Biochemist: The starting design is a 77-residue minibinder against an HMG box domain-containing protein from Diversispora epigaea.

Target: MNSFDTLLANINRNNIHPPPEIEEVLNFFNSKKPMRDYNRCHTYKIFRYSVAKECKRIGEFNAILIGRTTNHLWNTSTSQEKAEYFNLAQRLYKKNKIYPTRRSSERKSITTVI

Starting binder: MSEEEIERIAERLIERYRPYLKNPDAEDVMDFASDVYKEAKGEITFDEAIEIALQYLGPYIGKNYEEILRQYRKARQ

Co-folded model of the target and the binder:
Amino acid sequence: MNSFDTLLANINRNNIHPPPEIEEVLNFFNSKKPMRDYNRCHTYKIFRYSVAKECKRIGEFNAILIGRTTNHLWNTSTSQEKAEYFNLAQRLYKKNKIYPTRRSSERKSITTVI
Amino acid sequence: MSEEEIERIAERLIERYRPYLKNPDAEDVMDFASDVYKEAKGEITFDEAIEIALQYLGPYIGKNYEEILRQYRKARQ
């Protein structure tokens, strides 16, 4: 059995859906150094946060495996589950904590969400 | 998907990422891969998008490259 199948079998979807509270996500992103000024993947990054948290609870810390798992779980999420993460991303964007706008520059391509 | 179409996508994304390419790590590779995957609109697999990300980010990764490859190889087991 490969690592992906093992990890996926152990994931508890109830720890991923519904999304975490906005304050938890804000605290996480505010505690990290800015990884990138480009924020095209706000919904993806929030969803990956939830998947990574569950993977780490299981003992898996490989970022590439977590990313593969994130993509799989997103693609198999229901429309309602996806909508809840989009809603959270939108609320975070309005709060200005992980929004794309840099004080020194603006880019027209920053509006795309996964 | 043709190799030329992949190249156009990857080069466009590199230009958008270029000001921010400061020692990319595995999470940066996965961010880039997800962008490639989305732009390819289902014409490639997610694993193929990861390979493209490793290829096009490779020149920028520097000292992190061996660790990222180790994670990549392990993720495929």

How does it sit?

Structural biologist: Every structure and binding outcome here is computed, with nothing measured. On binder helix 2, Glu27 and Asp31 form salt bridges with target Lys32 and Arg48, Met30 lies against target Ile64 and Gly67, and Ser34 meets target Tyr44. On helix 3, Phe46, Asp47 and Ile50 gather around target Arg68. Helix 4 covers target Asn62 to Leu65, while helix 1 and the following loop reach target Arg36 and Tyr38.

Biochemist: Does Lys38→Ile in the binder strengthen or weaken the complex?

Structural biologist: It is predicted to strengthen it, and this mutant becomes the running best. The helix 2 lysine only grazes the target's C-terminal end, whereas isoleucine nestles against target His42, Tyr44 and Lys45. A compact hydrophobic group probably suits those rings and the lysine's hydrocarbon stem better than another positive charge does.

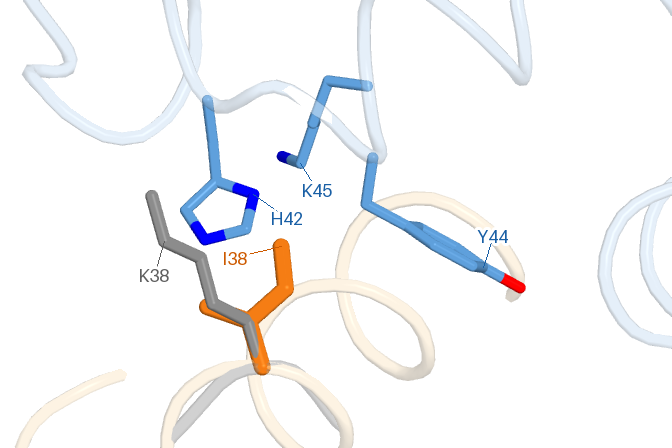
Lys38→Ile, with the old binder overlaid on the new pose, the old side chain gray, the new one orange, and target His42, Tyr44 and Lys45 blue. Each close-up shows one of several predicted models, with close polar atoms joined by dashes; a bond that most other predictions lack is treated as absent in the text.

Biochemist: How does a mutant with Ile38→Glu and Ala75→Asp compare with the running best?

Structural biologist: It is predicted to bind far more weakly, so both are discarded. Glu38 keeps target His42 but loses Tyr44 and Lys45. On helix 4, Asp75 trades a backbone hydrogen bond to target Arg68 for a salt bridge, bringing charge beside target Ile64 and Leu65. Either carboxylate could be costly against a nonpolar surface.

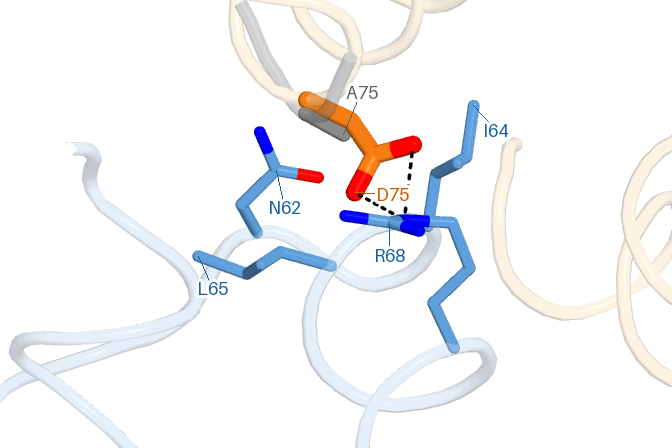
Ala75→Asp with target Asn62, Ile64, Leu65 and Arg68.

Biochemist: After Ile6→Val and Gly42→Glu, how well does it bind?

Structural biologist: Probably better than before, by prediction, and both are kept. Position 6, in helix 1, has no lasting target contact either way. Loop residue Gly42 has none either, but glutamate reaches out to hydrogen-bond with target Trp74. That is a plausible source of the gain, though the mutations are not separated.

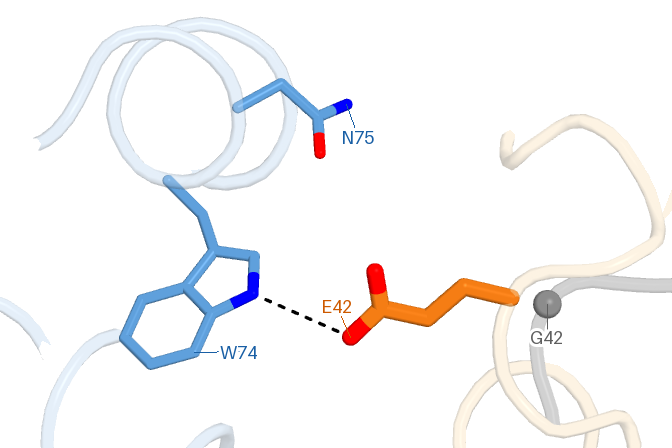
Gly42→Glu with target Trp74 and Asn75.

Biochemist: True or false: Ser34→Thr with Arg76→Met would favor binding.

Structural biologist: True, as modelled, and both carry forward. Thr34 stays against target Tyr44, with an added methyl group, though it loses Lys45. On helix 4, Arg76 has no steady partner, while methionine lies along target Arg68. Replacing a like charge with a flexible nonpolar chain may help, but the credit belongs to the pair.

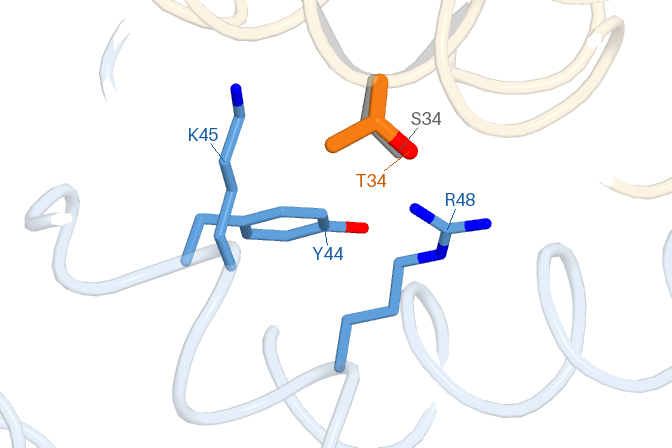
Ser34→Thr with target Tyr44, Lys45 and Arg48.

Biochemist: Do Ala26→Ser and Gln71→Asn strengthen or weaken the complex?

Structural biologist: Neither, in the prediction, so the running best stands. Position 26, on helix 2, only skims the target. On helix 4, the shorter Asn71 loses the hydrogen bond to target Ala63's backbone but retains contact with Asn62 and Ile64, which seems sufficient.

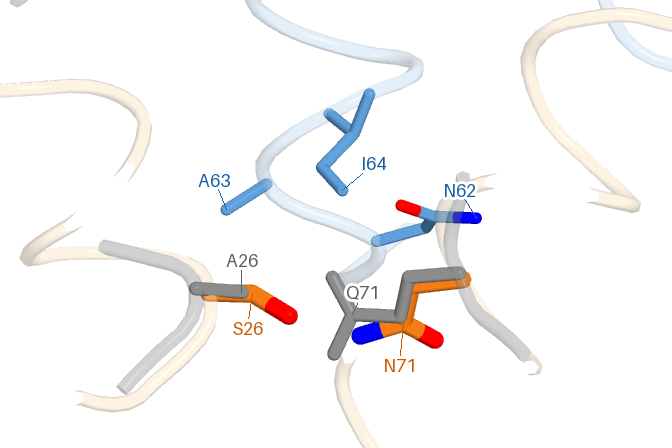
Gln71→Asn and Ala26→Ser with target Asn62, Ala63 and Ile64.

Biochemist: Describe how the mutant with Asp28→Glu and Lys74→Tyr binds.

Structural biologist: It is expected to bind much as the running best does, and is set aside. On helix 2, residue 28 switches its salt bridge from target Arg36 to Lys33. On helix 4, Tyr74 engages target Ser3 and Leu65, where lysine hardly makes contact. Binder Glu42 loses its hydrogen bond, so gains and losses may cancel.

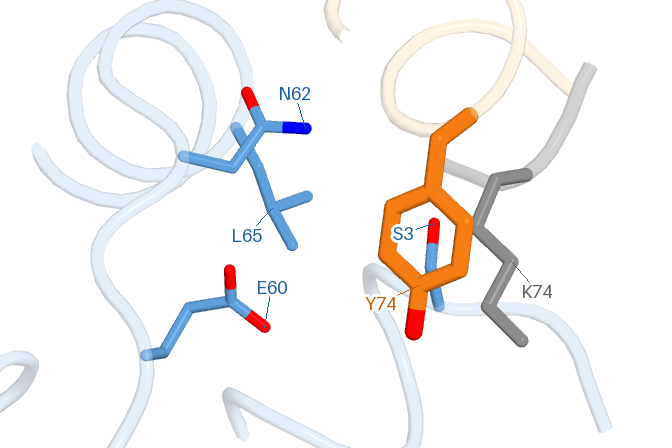
Lys74→Tyr with target Ser3, Glu60, Asn62 and Leu65.

Biochemist: How well does it bind after Lys74→His and Ala75→Trp?

Structural biologist: Probably less well, the prediction says, so neither stays. His74 makes no stable contact. Trp75 adds contacts with target Ser3 and Asn62, but binder Gln71 rearranges at Asn62 and loses its bond to target Ala63. The bulky indole may disturb the close seating of helix 4 that alanine allows.

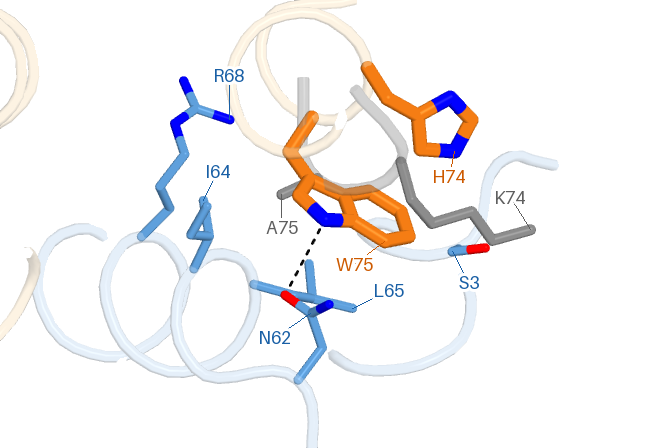
Ala75→Trp and Lys74→His with target Ser3, Asn62, Ile64, Leu65 and Arg68.

Biochemist: True or false: Tyr20→Phe with Glu42→Tyr would favor binding.

Structural biologist: False; predicted binding is about the same, and neither is kept. Loop residue Phe20 retains target Met35 and adds Pro34. Tyr42 merely brushes target Trp74, without glutamate's hydrogen bond. Either that bond is dispensable or new contacts, such as binder Tyr37 against target Asn71, compensate.

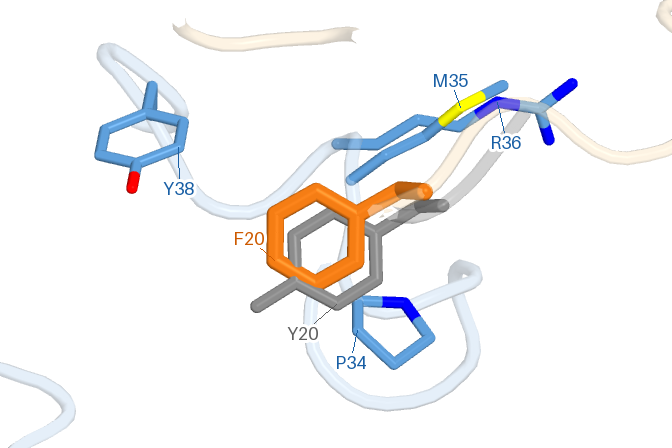
Tyr20→Phe with target Pro34, Met35, Arg36 and Tyr38.

Biochemist: Do Thr34→Ile and Gln71→Glu strengthen or weaken the complex?

Structural biologist: They weaken the modelled complex and are dropped. Ile34 extends beyond target Tyr44 to Lys45 and Arg48, but binder Ile38 loses Tyr44 and Lys45, perhaps crowded by its enlarged neighbor. Glu71 loses target Ile64 and the bond to Ala63's backbone, consistent with a carboxylate lacking glutamine's hydrogen-bond donor. Either mutation could be responsible.

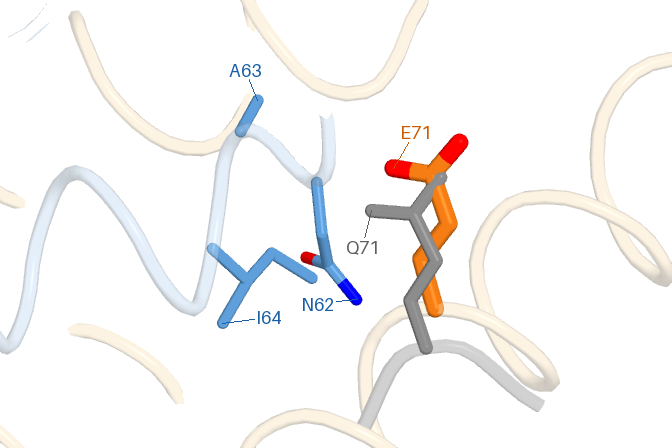
Gln71→Glu with target Asn62, Ala63 and Ile64.

Biochemist: How does Asp31→Glu with Phe46→Leu compare with the running best?

Structural biologist: Its computed binding is similar, so nothing changes. The longer Glu31 keeps the salt bridge to target Arg48 and exchanges Lys32 for Lys45; this basic patch appears to offer an acid alternative partners. On helix 3, Leu46 keeps target Asn71 but loses Gly67 and Arg68.

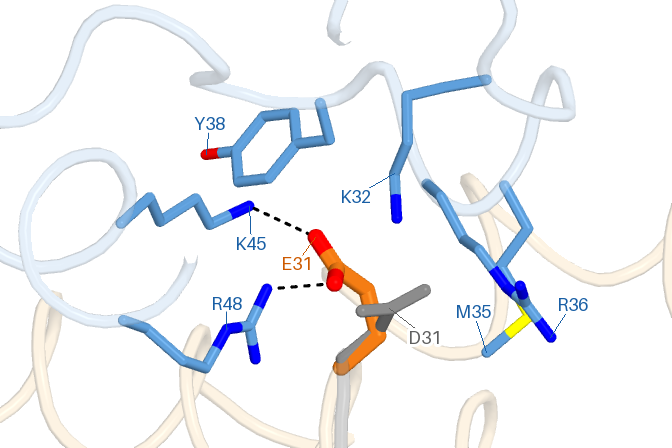
Asp31→Glu with target Lys32, Arg36, Lys45 and Arg48.

Biochemist: And after Phe46→Leu alone?

Structural biologist: It is predicted to bind about as well as before, and Phe46 stays. Leucine again gives up target Gly67 and Arg68, while binder Ile50 shifts from target Arg68 to Ile64. A smaller hydrophobic side chain seems adequate here, even without Glu31.

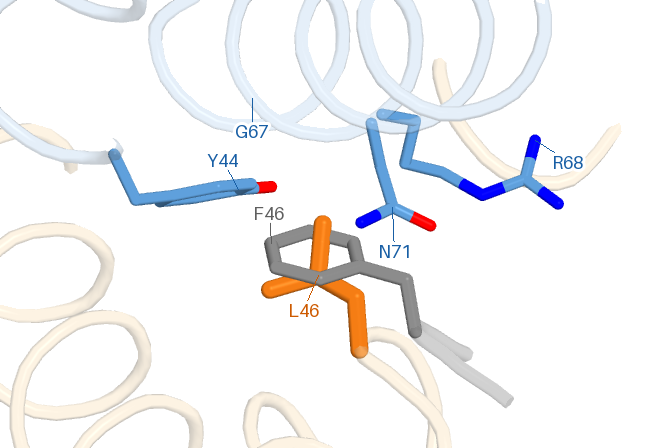
Phe46→Leu with target Tyr44, Gly67, Arg68 and Asn71.

Biochemist: True or false: Arg16→Trp would favor binding.

Structural biologist: False; binding is expected to be essentially unaffected, and arginine remains. Both side chains rest on target Tyr38 from helix 1. Guanidinium and indole each offer a flat face to an aromatic ring, which may make them interchangeable here.

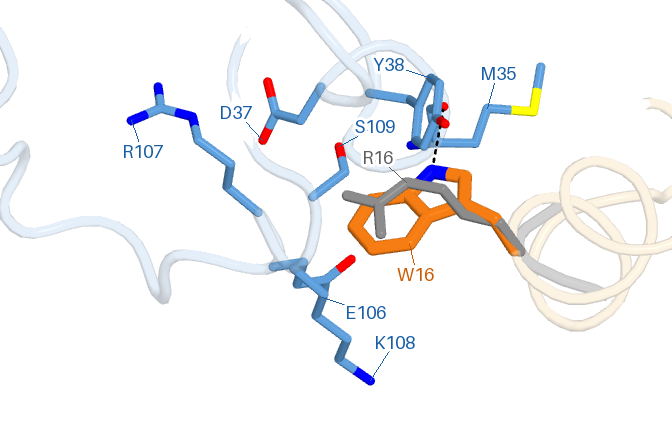
Arg16→Trp with target Met35, Asp37 and Tyr38.

Biochemist: Does Ile38→Met strengthen or weaken the complex?

Structural biologist: It weakens it in the prediction, so isoleucine stays. Methionine keeps target Tyr44 and picks up Cys41, but leaves His42 and Lys45, and binder Glu42 loses its bond to target Trp74. Hydrophobicity alone seems insufficient; the shorter, branched shape probably fits better.

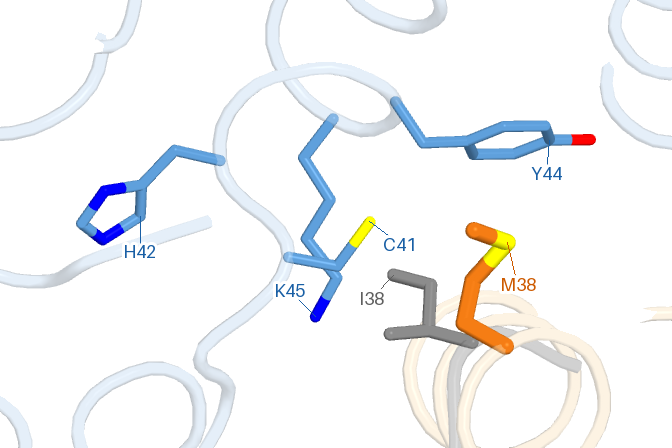
Ile38→Met with target Cys41, His42, Tyr44 and Lys45.

Biochemist: Describe how the Ile38→Tyr mutant binds.

Structural biologist: More weakly than the running best, as computed, and it is rejected. Tyrosine touches target Cys41 in place of His42, Tyr44 and Lys45, and binder Glu42 again loses its hydrogen bond. The rigid ring is probably too long for the space isoleucine fills.

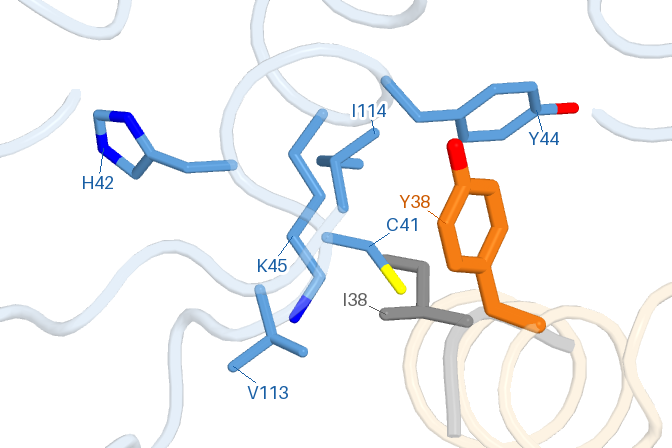
Ile38→Tyr with target Cys41, His42, Tyr44 and Lys45.

Biochemist: After Tyr20→Trp, how well does it bind?

Structural biologist: Probably about as well as before, according to the prediction, so tyrosine stays. Like phenylalanine, tryptophan keeps target Met35 and adds Pro34. Extra aromatic surface against this target loop appears to buy little.

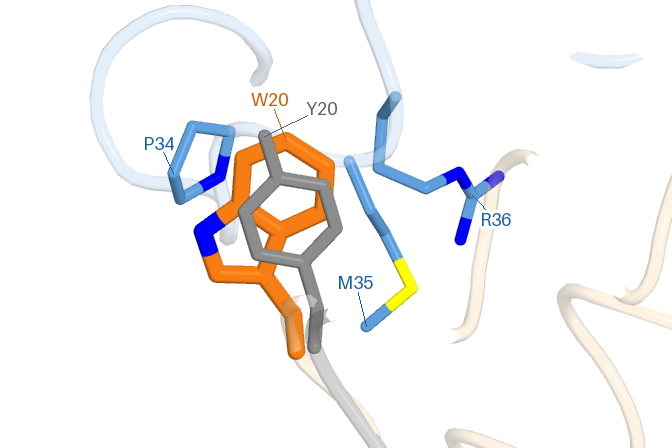
Tyr20→Trp with target Pro34, Met35 and Arg36.

Biochemist: True or false: Met30→Ala with Glu67→Lys would favor binding.

Structural biologist: False; modelled binding hardly changes, and neither is adopted. Ala30 keeps target Ala63 but loses Ile64 and Gly67. Binder Gln71 and Tyr72 also leave Ile64, while binder Ala26, Val29 and Ile50 move onto it, perhaps compensating. Position 67, on helix 4, has no persistent target contact with either charge.

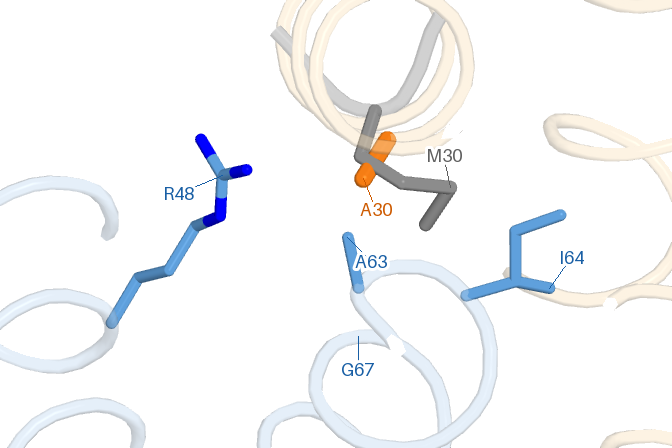
Met30→Ala with target Arg48, Ala63, Ile64 and Gly67.

Biochemist: Does Asp47→Asn strengthen or weaken the complex?

Structural biologist: It is predicted to do neither, and aspartate is retained. The salt bridge from helix 3 to target Arg68 becomes a hydrogen bond, suggesting that a neutral polar partner serves about as well as a charged one.

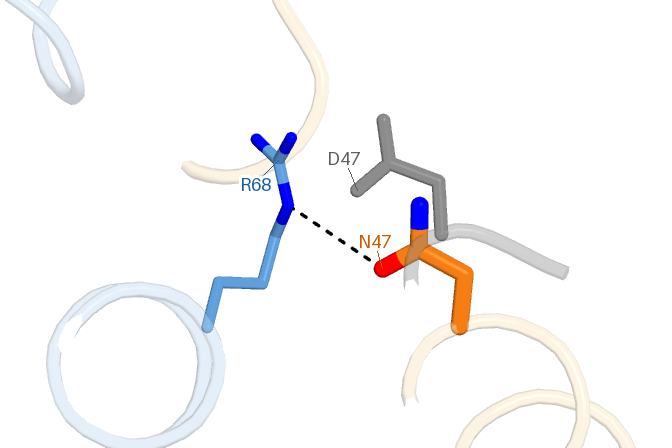
Asp47→Asn with target Arg68.

Biochemist: How does Tyr20→Lys compare with the running best?

Structural biologist: Its expected binding is much the same, so it is not taken up. Lysine gives up target Met35 and only grazes Pro34. Since removing the ring matters as little as enlarging it, this loop position probably contributes little.

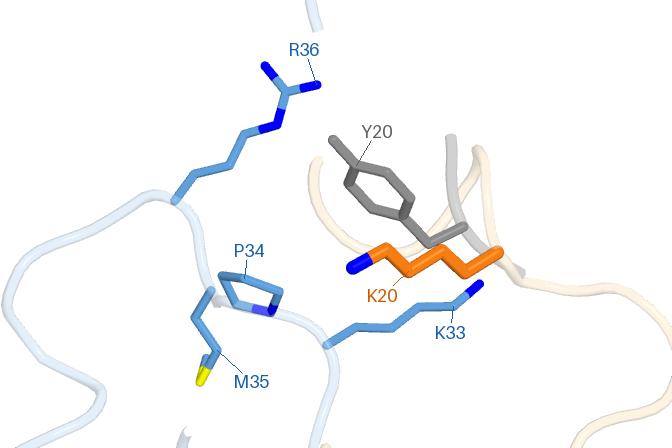
Tyr20→Lys with target Lys33, Pro34, Met35 and Arg36.

Biochemist: After Asp28→Tyr and Thr34→Val, how well does it bind?

Structural biologist: About as well as before, by prediction, so the running best holds. Tyr28 exchanges the salt bridge to target Arg36 for contact with Met35. Val34, close to threonine in shape, keeps target Tyr44 and adds Lys45 and Arg48, suggesting that the hydroxyl is not essential.

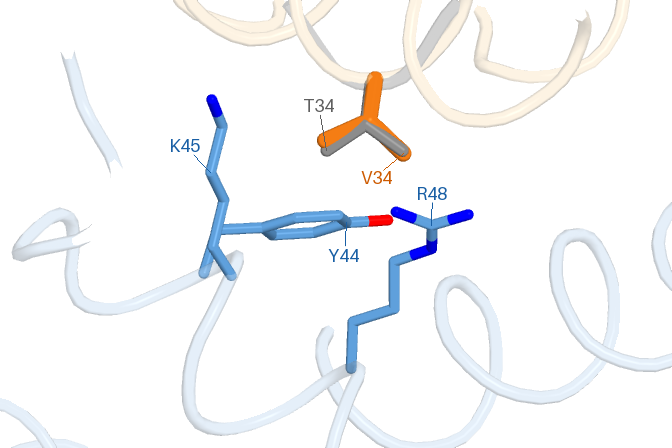
Thr34→Val with target Tyr44, Lys45 and Arg48.

Biochemist: Which design is best overall?

Structural biologist: The one carrying Ile6→Val, Ser34→Thr, Lys38→Ile, Gly42→Glu and Arg76→Met. It is predicted to bind far better than the starting design, with a confidently modelled interface.

Final binder: MSEEEVERIAERLIERYRPYLKNPDAEDVMDFATDVYIEAKEEITFDEAIEIALQYLGPYIGKNYEEILRQYRKAMQ

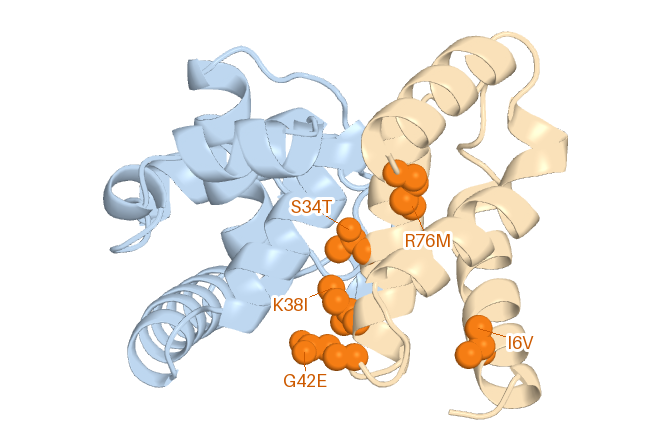
The whole final complex, with the target pale blue, the binder pale orange and the side chains that differ from the start as orange spheres.

Biochemist: What does this target want from a binder?

Structural biologist: The predictions most clearly favor a compact, branched hydrophobic residue at binder position 38, against target His42, Tyr44 and Lys45. Isoleucine outperforms lysine, methionine and tyrosine. Nearby, threonine or valine suits position 34, and acids at binder positions 27, 28, 31 and 35 complement the target's lysines and arginines.

The other main patch runs from target Asn62 to Asn71. There the favored binder has an amide at 71, a small Ala75, a hydrophobic residue at 46, and aspartate or asparagine at 47. Binder Met76 against target Arg68 and Glu42 against target Trp74 each belong to a favorable pair, although several mutants lose the Glu42 bond without a predicted penalty. Binder positions 16, 20, 28 and 30 tolerate quite different side chains.

The predictions argue against long, bulky or charged residues at binder position 38. Less certainly, since the evidence comes from paired mutations, they also favor avoiding isoleucine at 34, an acid at 71, and bulk or negative charge at 75.